The target is an ArsR family transcriptional regulator.

Target sequence: MVQFVHPARDDISLEGVLGALSDPMRLRIVKALLAEGDCLSCSAAAPCPEMAKSTLSNHFRVLRDAGLIQTTKKGVENRNTVREADINARFPGLLKAILKHAGE

Starting minibinder: SEEDIEELVRELLQIWQRSVRRAIAASGAGDRRRIVMRRIAALKALPKFIRMIYREERRRARAARS

Modelled complex:
């Protein structure tokens, strides 16, 4: 199984996380992943069904590079989960604050 | 809402402050300048994030009116 490259917990930065979340589509993707509690494929987490696959893939890459999500290949599709333990360890309260103040 | 954004800003500033305190407490004297400068960079990222949130709330409000 091919493993995607992810930053170590200690390399996750607050400016990187905020920068990655400073896009409405990426914020919606992260909220969707947190709300499900499970992994979602890229297409299942898409903010809208008409988003091009390359655009969606790039959003996931940006989130992955910031350390917000873990991506693993599972069979034909990728599974994505929020790296809650790592983010909470580095920045206690950050994900909770973002989720609490996101629209319903 | 304006109240929700104000609370988010307050919480993010508290998170930033705690991150600075933890980094300083864990550092040796030689690392303090680097740690402070990285934390200033994090503070500069906050306005961009908040502006995006505000713009999205305005967009949703306009869409709900139409």
């Amino acid at each position: 199984m091919v493993q995607f490259v992810h930053p170590a917990r200690d390399d996750i930065s607050l400016e990187g996380v905020l920068g990655a979340l400073s896009d409405p589509m990426r914020l919606r993707i992260v909220k969707a992943l947190l709300a499900e509690g499970d992994c979602l494929s890229c297409s299942a987490a898409a903010p809208c069904p008409e988003m091009a696959k390359s655009t969606l893939s790039n959003h996931f890459r940006v989130l992955r590079d910031a350390g917000l999500i873990q991506t693993t290949k599972k069979g034909v599709e990728n599974r994505n989960t929020v790296r809650e333990a790592d983010i909470n360890a580095r920045f206690p309260g950050l994900l909770k604050a973002i989720l609490k103040h996101a629209g319903e | 809402s304006e109240e929700d954004i104000e609370e988010l800003v307050r919480e993010l500033l508290q998170i930033w402050q705690r991150s600075v305190r933890r980094a300083i407490a864990a550092s040796g004297a030689g690392d303090r300048r680097r740690i402070v400068m990285r934390r200033i960079a994090a503070l500069k990222a906050l306005p961009k994030f908040i502006r995006m949130i505000y713009r999205e709330e305005r967009r949703r409000a306009r869409a709900a009116r139409s």

Every structure and outcome here comes from computation, and nothing has been measured experimentally.

## Step 1: S1G, E7L, K48R, E57Q

Together, S1G, E7L, K48R and E57Q are predicted to be beneficial, and the variant becomes the parent. Binder position 7, on the first helix, still lies against target H101, but now offers the ring a nonpolar surface. R48 stays beside target S22, Q57 grazes H101, and position 1 makes no lasting contact. Binder L8 also reaches target A102, while binder R18 loses its hydrogen bond to the target P92 backbone. Better hydrophobic packing around H101 is a plausible cause, though no mutation is isolated.

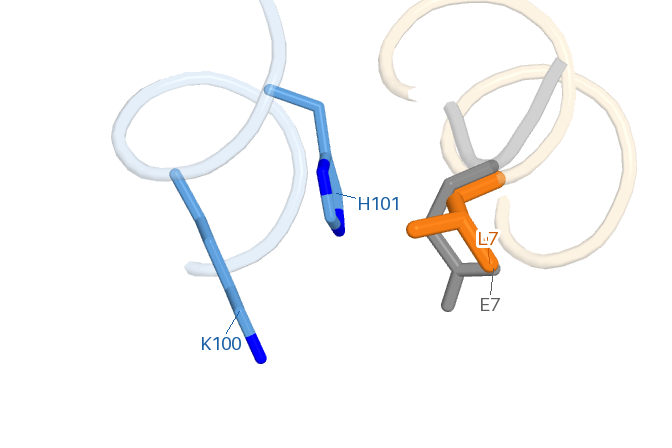
E7L beside target K100 and H101, with the old side chain in gray, the new one in orange and target residues in blue. These views use one predicted model apiece and draw its polar contacts as dashes; the text follows the consensus of the predictions, so the two can differ.

## Step 2: A41E, P47M

With A41E and P47M, both on the second helix, the design scores above the parent and replaces it. The contacts explain little. E41 only brushes target E15, which carries the same charge, and position 47 has no stable contact before or after. Binder R18 regains its bond to target P92, while binder A45 leaves target L18. Proline lacks the amide hydrogen that a helix needs, so removing it may steady the binder.

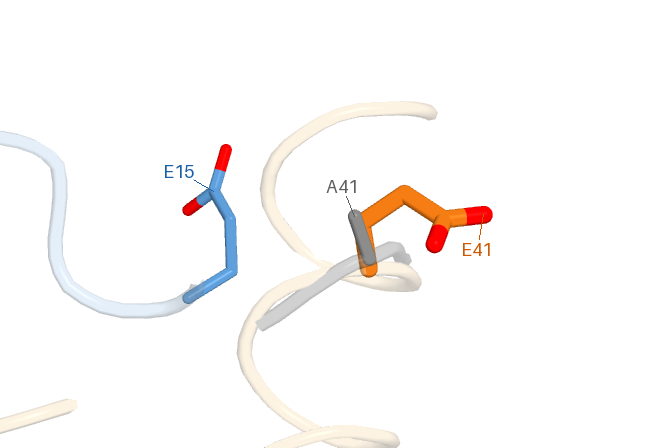
A41E next to target E15.

## Step 3: L12Y, L46R

L12Y with L46R is predicted to be strongly deleterious, so the parent stays. The variant cannot be placed reliably on the target. In the parent, binder L12 lightly touches target L94 and binder L46 rests against target L18. A charged arginine is probably costly in such greasy surroundings, and tyrosine may be too bulky, but either could be responsible.

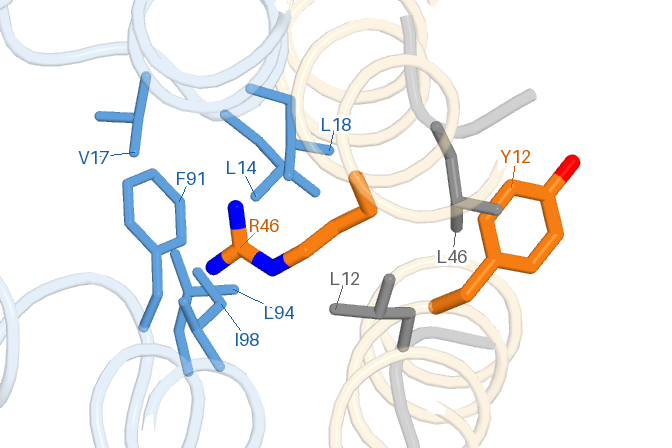
L12Y and L46R overlaid on the parent's pose, among target L14, V17, L18, F91, L94 and I98.

## Step 4: L7M, E11Q, I15L, L46F

The combination of L7M, E11Q, I15L and L46F scores far below the parent and is dropped. No trustworthy complex emerges. Each mutation looks conservative, but all alter interface residues: L7 meets target H101, E11 lies on target A97 and hydrogen bonds to H101, I15 covers target L94, and L46 covers target L18. Several modest changes of shape may add up to a poor fit.

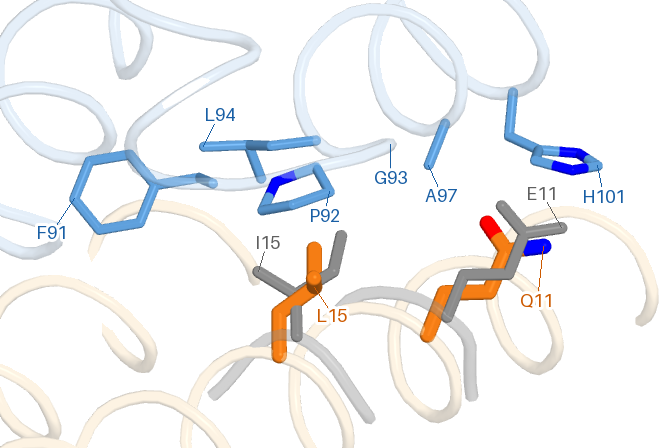
I15L and E11Q with target F91, P92, G93, L94, A97 and H101.

## Step 5: L7A, F49M

Pairing L7A with F49M is predicted to weaken binding greatly, and the parent is kept. A7 is too short to do more than graze target H101. M49 keeps the phenylalanine's partners, target L18, L21 and I98, and adds a backbone hydrogen bond with target S22. Elsewhere, binder A45 and M52 gain target L18 and L27 respectively, but binder L8 loses target A102 and binder R22 loses its bond to the target A89 backbone. A flexible methionine may reach the same residues as a ring without filling the space as well, although L7A could contribute too.

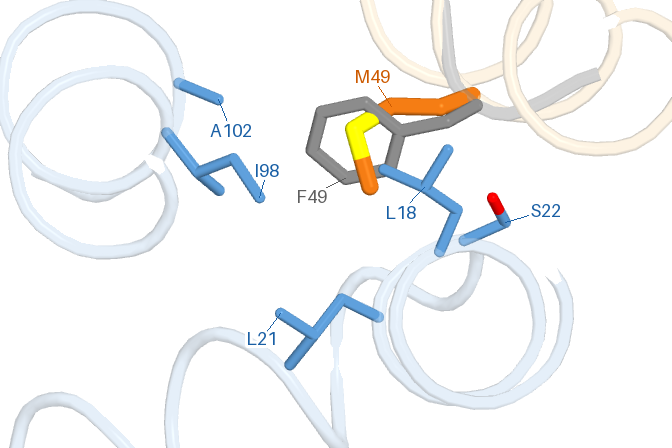
F49M among target L18, L21, S22, I98 and A102.

## Step 6: L8A, R18K, R48F, E56D

A large predicted loss follows from L8A, R18K, R48F and E56D, and none is kept. The binding mode is too uncertain to read. In the parent, L8 spans target A97, H101 and A102, which alanine would struggle to do. The shorter K18 and D56 may also fall short of the target P92 backbone and target P24, respectively. R48 has only a marginal contact with target S22 to lose.

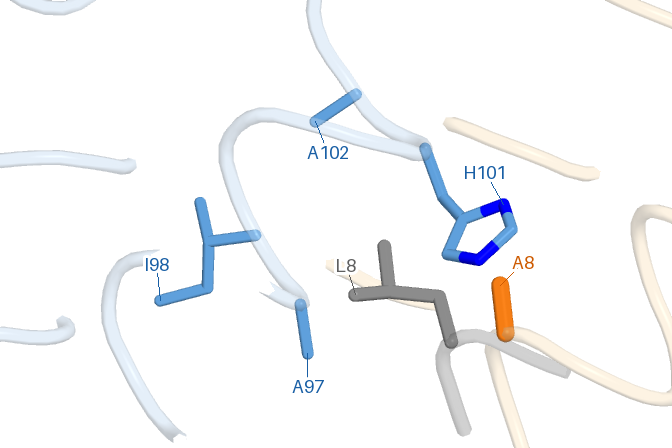
L8A facing target A97, I98, H101 and A102.

## Step 7: I15M, F49W, M52L, E56I

The variant carrying I15M, F49W, M52L and E56I scores far below the parent and is set aside. It has no dependable pose. Binder F49 normally sits among target L18, L21 and I98, where tryptophan may be too large. The other mutations reshape the side chains against target L94 (position 15), S22 to P24 (position 52) and P24 (position 56), so the cause remains open.

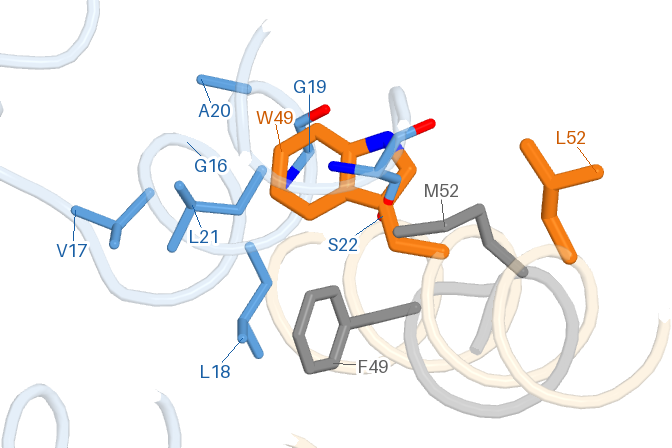
F49W and M52L overlaid on the parent's pose, beside target G16 through S22.

## Step 8: R22E, R38Q, A45Y, F49L

R22E, R38Q, A45Y and F49L are predicted to be highly deleterious as a set, leaving the parent in place. The binder adopts a different pose in which none of these positions holds a stable contact. Glutamate cannot donate the hydrogen bonds that binder R22 makes to the backbone of target A89 and R90, and glutamine cannot form the salt bridge from binder R38 to target E15. Those losses, a much larger residue at 45 and a smaller one at 49 could each help dislodge the binder.

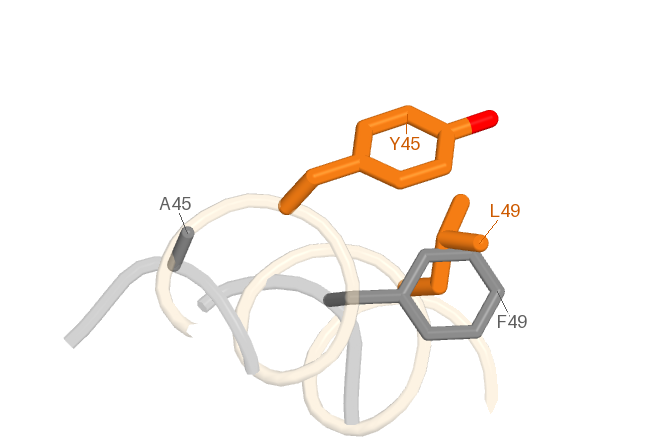
F49L and A45Y with the parent overlaid on the variant's pose, where no target residue is near enough to draw.

## Step 9: L8A, E41Y

L8A with E41Y is predicted to weaken binding, and neither is retained. A8 keeps target H101 but loses A97 and A102, and nearby binder E11 also slips off A97. A new backbone hydrogen bond between binder D4 and H101 apparently does not compensate. Y41 skims target E15 just as glutamate does, so the lost leucine is the likelier cause.

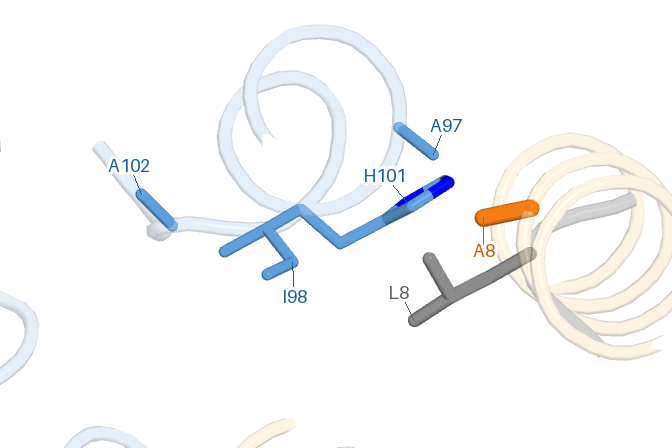
L8A opposite target A97, I98, H101 and A102.

## Step 10: R18W, R22D, L46F, I53Q

With R18W, R22D, L46F and I53Q, the design scores far below the parent, which stands. The pose shifts, and the arginines' hydrogen bonds to the backbone of target P92, A89 and R90 disappear. Q53 gives up target A102 for a faint contact with P24. F46 spreads over target L18, L21, S22 and I98, while binder F49 loses L18 and binder A42 and A45 lose their hold near the target's N-terminus. The new ring seems to compete for the space F49 uses, so its extra contacts need not be a gain.

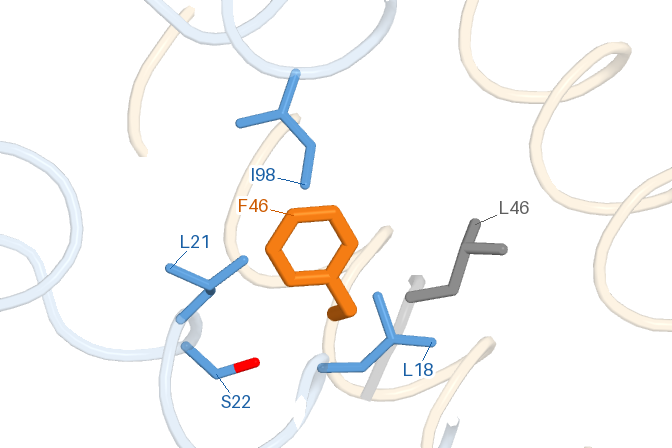
L46F with target L18, L21, S22 and I98, the parent overlaid on the variant's pose.

## Step 11: W16F, F49Y

The aromatic swaps W16F and F49Y are predicted to be deleterious and are not carried forward. F16 still rests against target L14. Y49 keeps target L18 and L21 and gains a backbone hydrogen bond with S22, but loses I98. As in step 5, binder L8 and R22 lose target A102 and A89, though here binder E11 gains a salt bridge to target K100. The hydroxyl may suit this nonpolar site poorly, or the smaller ring at 16 may cover L14 less well.

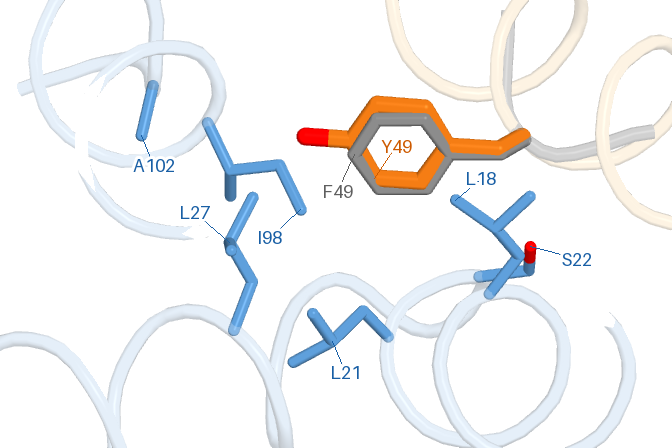
F49Y among target L18, L21, S22, L27, I98 and A102.

## Step 12: D4S, V20F

D4S plus V20F scores above the parent and becomes the new one. The contacts give no clear reason: binder position 4 just brushes target H101 either way, and position 20 has no lasting target contact. Phenylalanine is generally more comfortable in a helix than β-branched valine, so the benefit might arise within the binder.

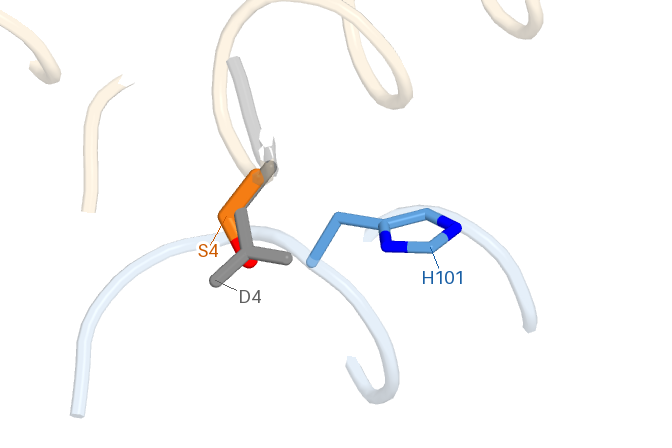
D4S near target H101.

## Step 13: L8V, R18Y

L8V and R18Y together are predicted to weaken binding sharply, so the parent is unchanged. V8 keeps target A97 and H101 but no longer reaches A102, and binder L7 comes off H101. Y18 leans on target P92 without the arginine's hydrogen bond. Binder M52 also loses target D23. Gains elsewhere, including a salt bridge from binder E11 to target K100, do not appear to offset the shorter side chain and missing bond.

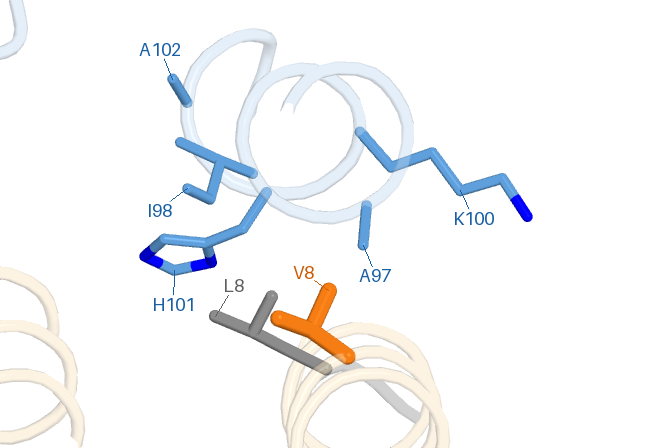
L8V with target A97, I98, K100, H101 and A102.

## Step 14: V9H, A45N

V9H with A45N is predicted to be neutral, and the parent is retained. Position 9 stays out of the interface. N45 hydrogen bonds to the backbone of target E15 and reaches target L18 and G19. Binder R38 and A42 settle against E15, and binder S4 bonds to target H101, but binder F49 loses L18. Position 45 seems to have room for more than alanine, with no net reward here.

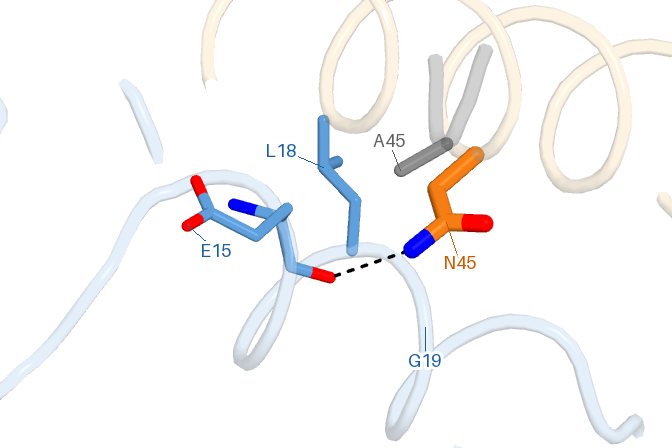
A45N beside target E15, L18 and G19.

## Step 15: S4N, E11M, R22A, F49I

The set S4N, E11M, R22A and F49I scores far below the parent and is discarded. No credible placement is found. In this parent, F49 contacts target L18 and L21 and has a backbone hydrogen bond with S22, R22 lies against target P92, E11 meets target A97, and S4 grazes target H101. Losing the ring at 49 fits the earlier pattern, though truncating R22 could matter as well.

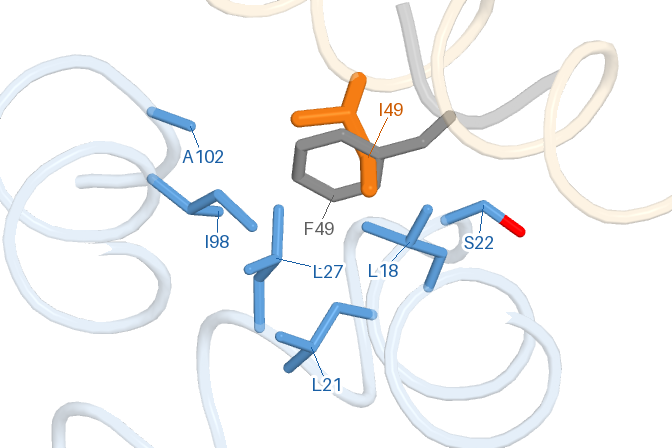
F49I among target L18, L21, S22, L27, I98 and A102.

## Step 16: L7V, E11D, S19E, A42K

Combined, L7V, E11D, S19E and A42K are predicted to be deleterious, and the parent stays. V7 and D11 keep target H101 and A97, respectively, with shorter side chains, and E19 lies more fully against target F91. K42 forms a salt bridge with target E15 but gives up the alanine's contact with target L14, while binder E41 loses E15. An exposed salt bridge may be worth less than the close packing it replaces.

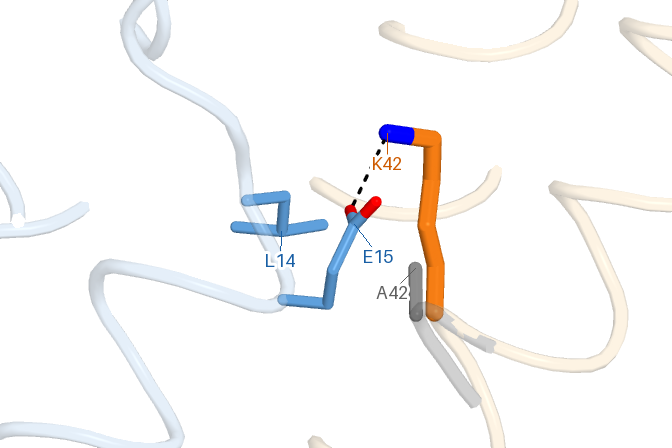
A42K with target L14 and E15.

## Step 17: E41Q, A45M

E41Q with A45M scores about level with the parent and is not adopted. Q41 stays against target E15 without the like charge, and M45 extends from E15 to target L18 and G19. Binder R38 and A42 also settle against E15, and binder R48 against target S22. As in step 14, broader contact here brings no predicted gain, which suggests a tolerant edge of the interface.

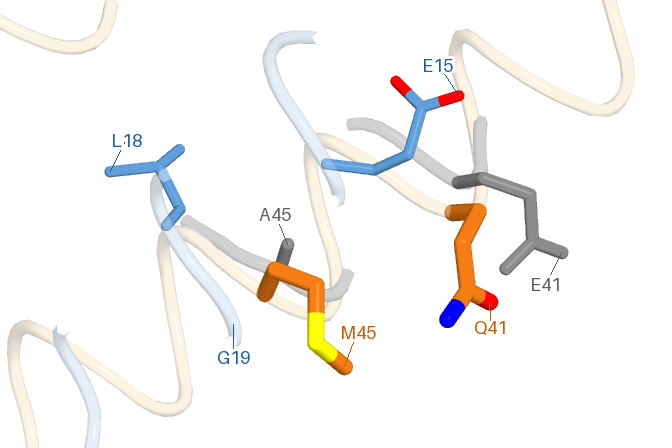
A45M and E41Q beside target E15, L18 and G19.

## Step 18: L7F, L8V, M52V, R60Y

L7F, L8V, M52V and R60Y are predicted to weaken binding severely and are all dropped. F7 moves from target H101 to K100, V8 again misses target A102, and binder E11 loses target A97. V52 keeps target S22, D23 and P24 and adds L27, while Y60 trades a faint contact with target E104 for one with A102. The disturbed packing of the first helix is the most plausible cause.

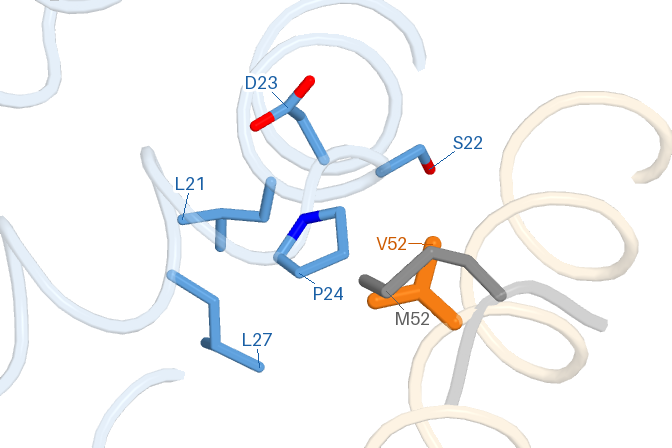
M52V with target L21, S22, D23, P24 and L27.

## What the predictions favor

The best design is the parent from step 12, carrying S1G, D4S, E7L, V20F, A41E, P47M, K48R and E57Q. It scores far above the start and has a confidently predicted interface.

Final sequence: GEESIELLVRELLQIWQRSFRRAIAASGAGDRRRIVMRRIEALKALMRFIRMIYREQRRRARAARS

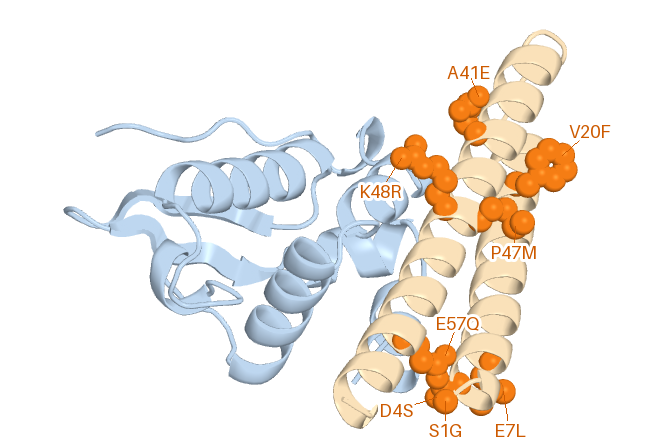
The final complex, with the target in pale blue, the binder in pale orange and side chains that differ from the start as orange spheres.

The predictions favor a closely fitted hydrophobic core. On the first helix, that means leucines at binder 7 and 8 against target H101, with L8 also reaching A97 and A102, plus I15 over target G93 and L94 and W16 on target L14. On the second, it means A42 against target L14, L46 against L18, and F49 against L18 and L21, with M52 along S22 to P24. The most consistent evidence is for L8 and F49: every variant replacing either scores lower, although always alongside other mutations.

Around that core, the favored design keeps arginines at binder 18 and 22 near target P92, and R38 paired with target E15. Position 45 accepts alanine, asparagine or methionine, and position 41 glutamate or glutamine. Mutations away from the interface, such as P47M and V20F, appear in improved variants and may help through the helices themselves.

The predictions argue against shortening positions 7 and 8, replacing the phenylalanine at 49, putting charge or a ring at 46, and removing the arginines beside P92. Extra contacts do not seem to pay when they displace the core packing.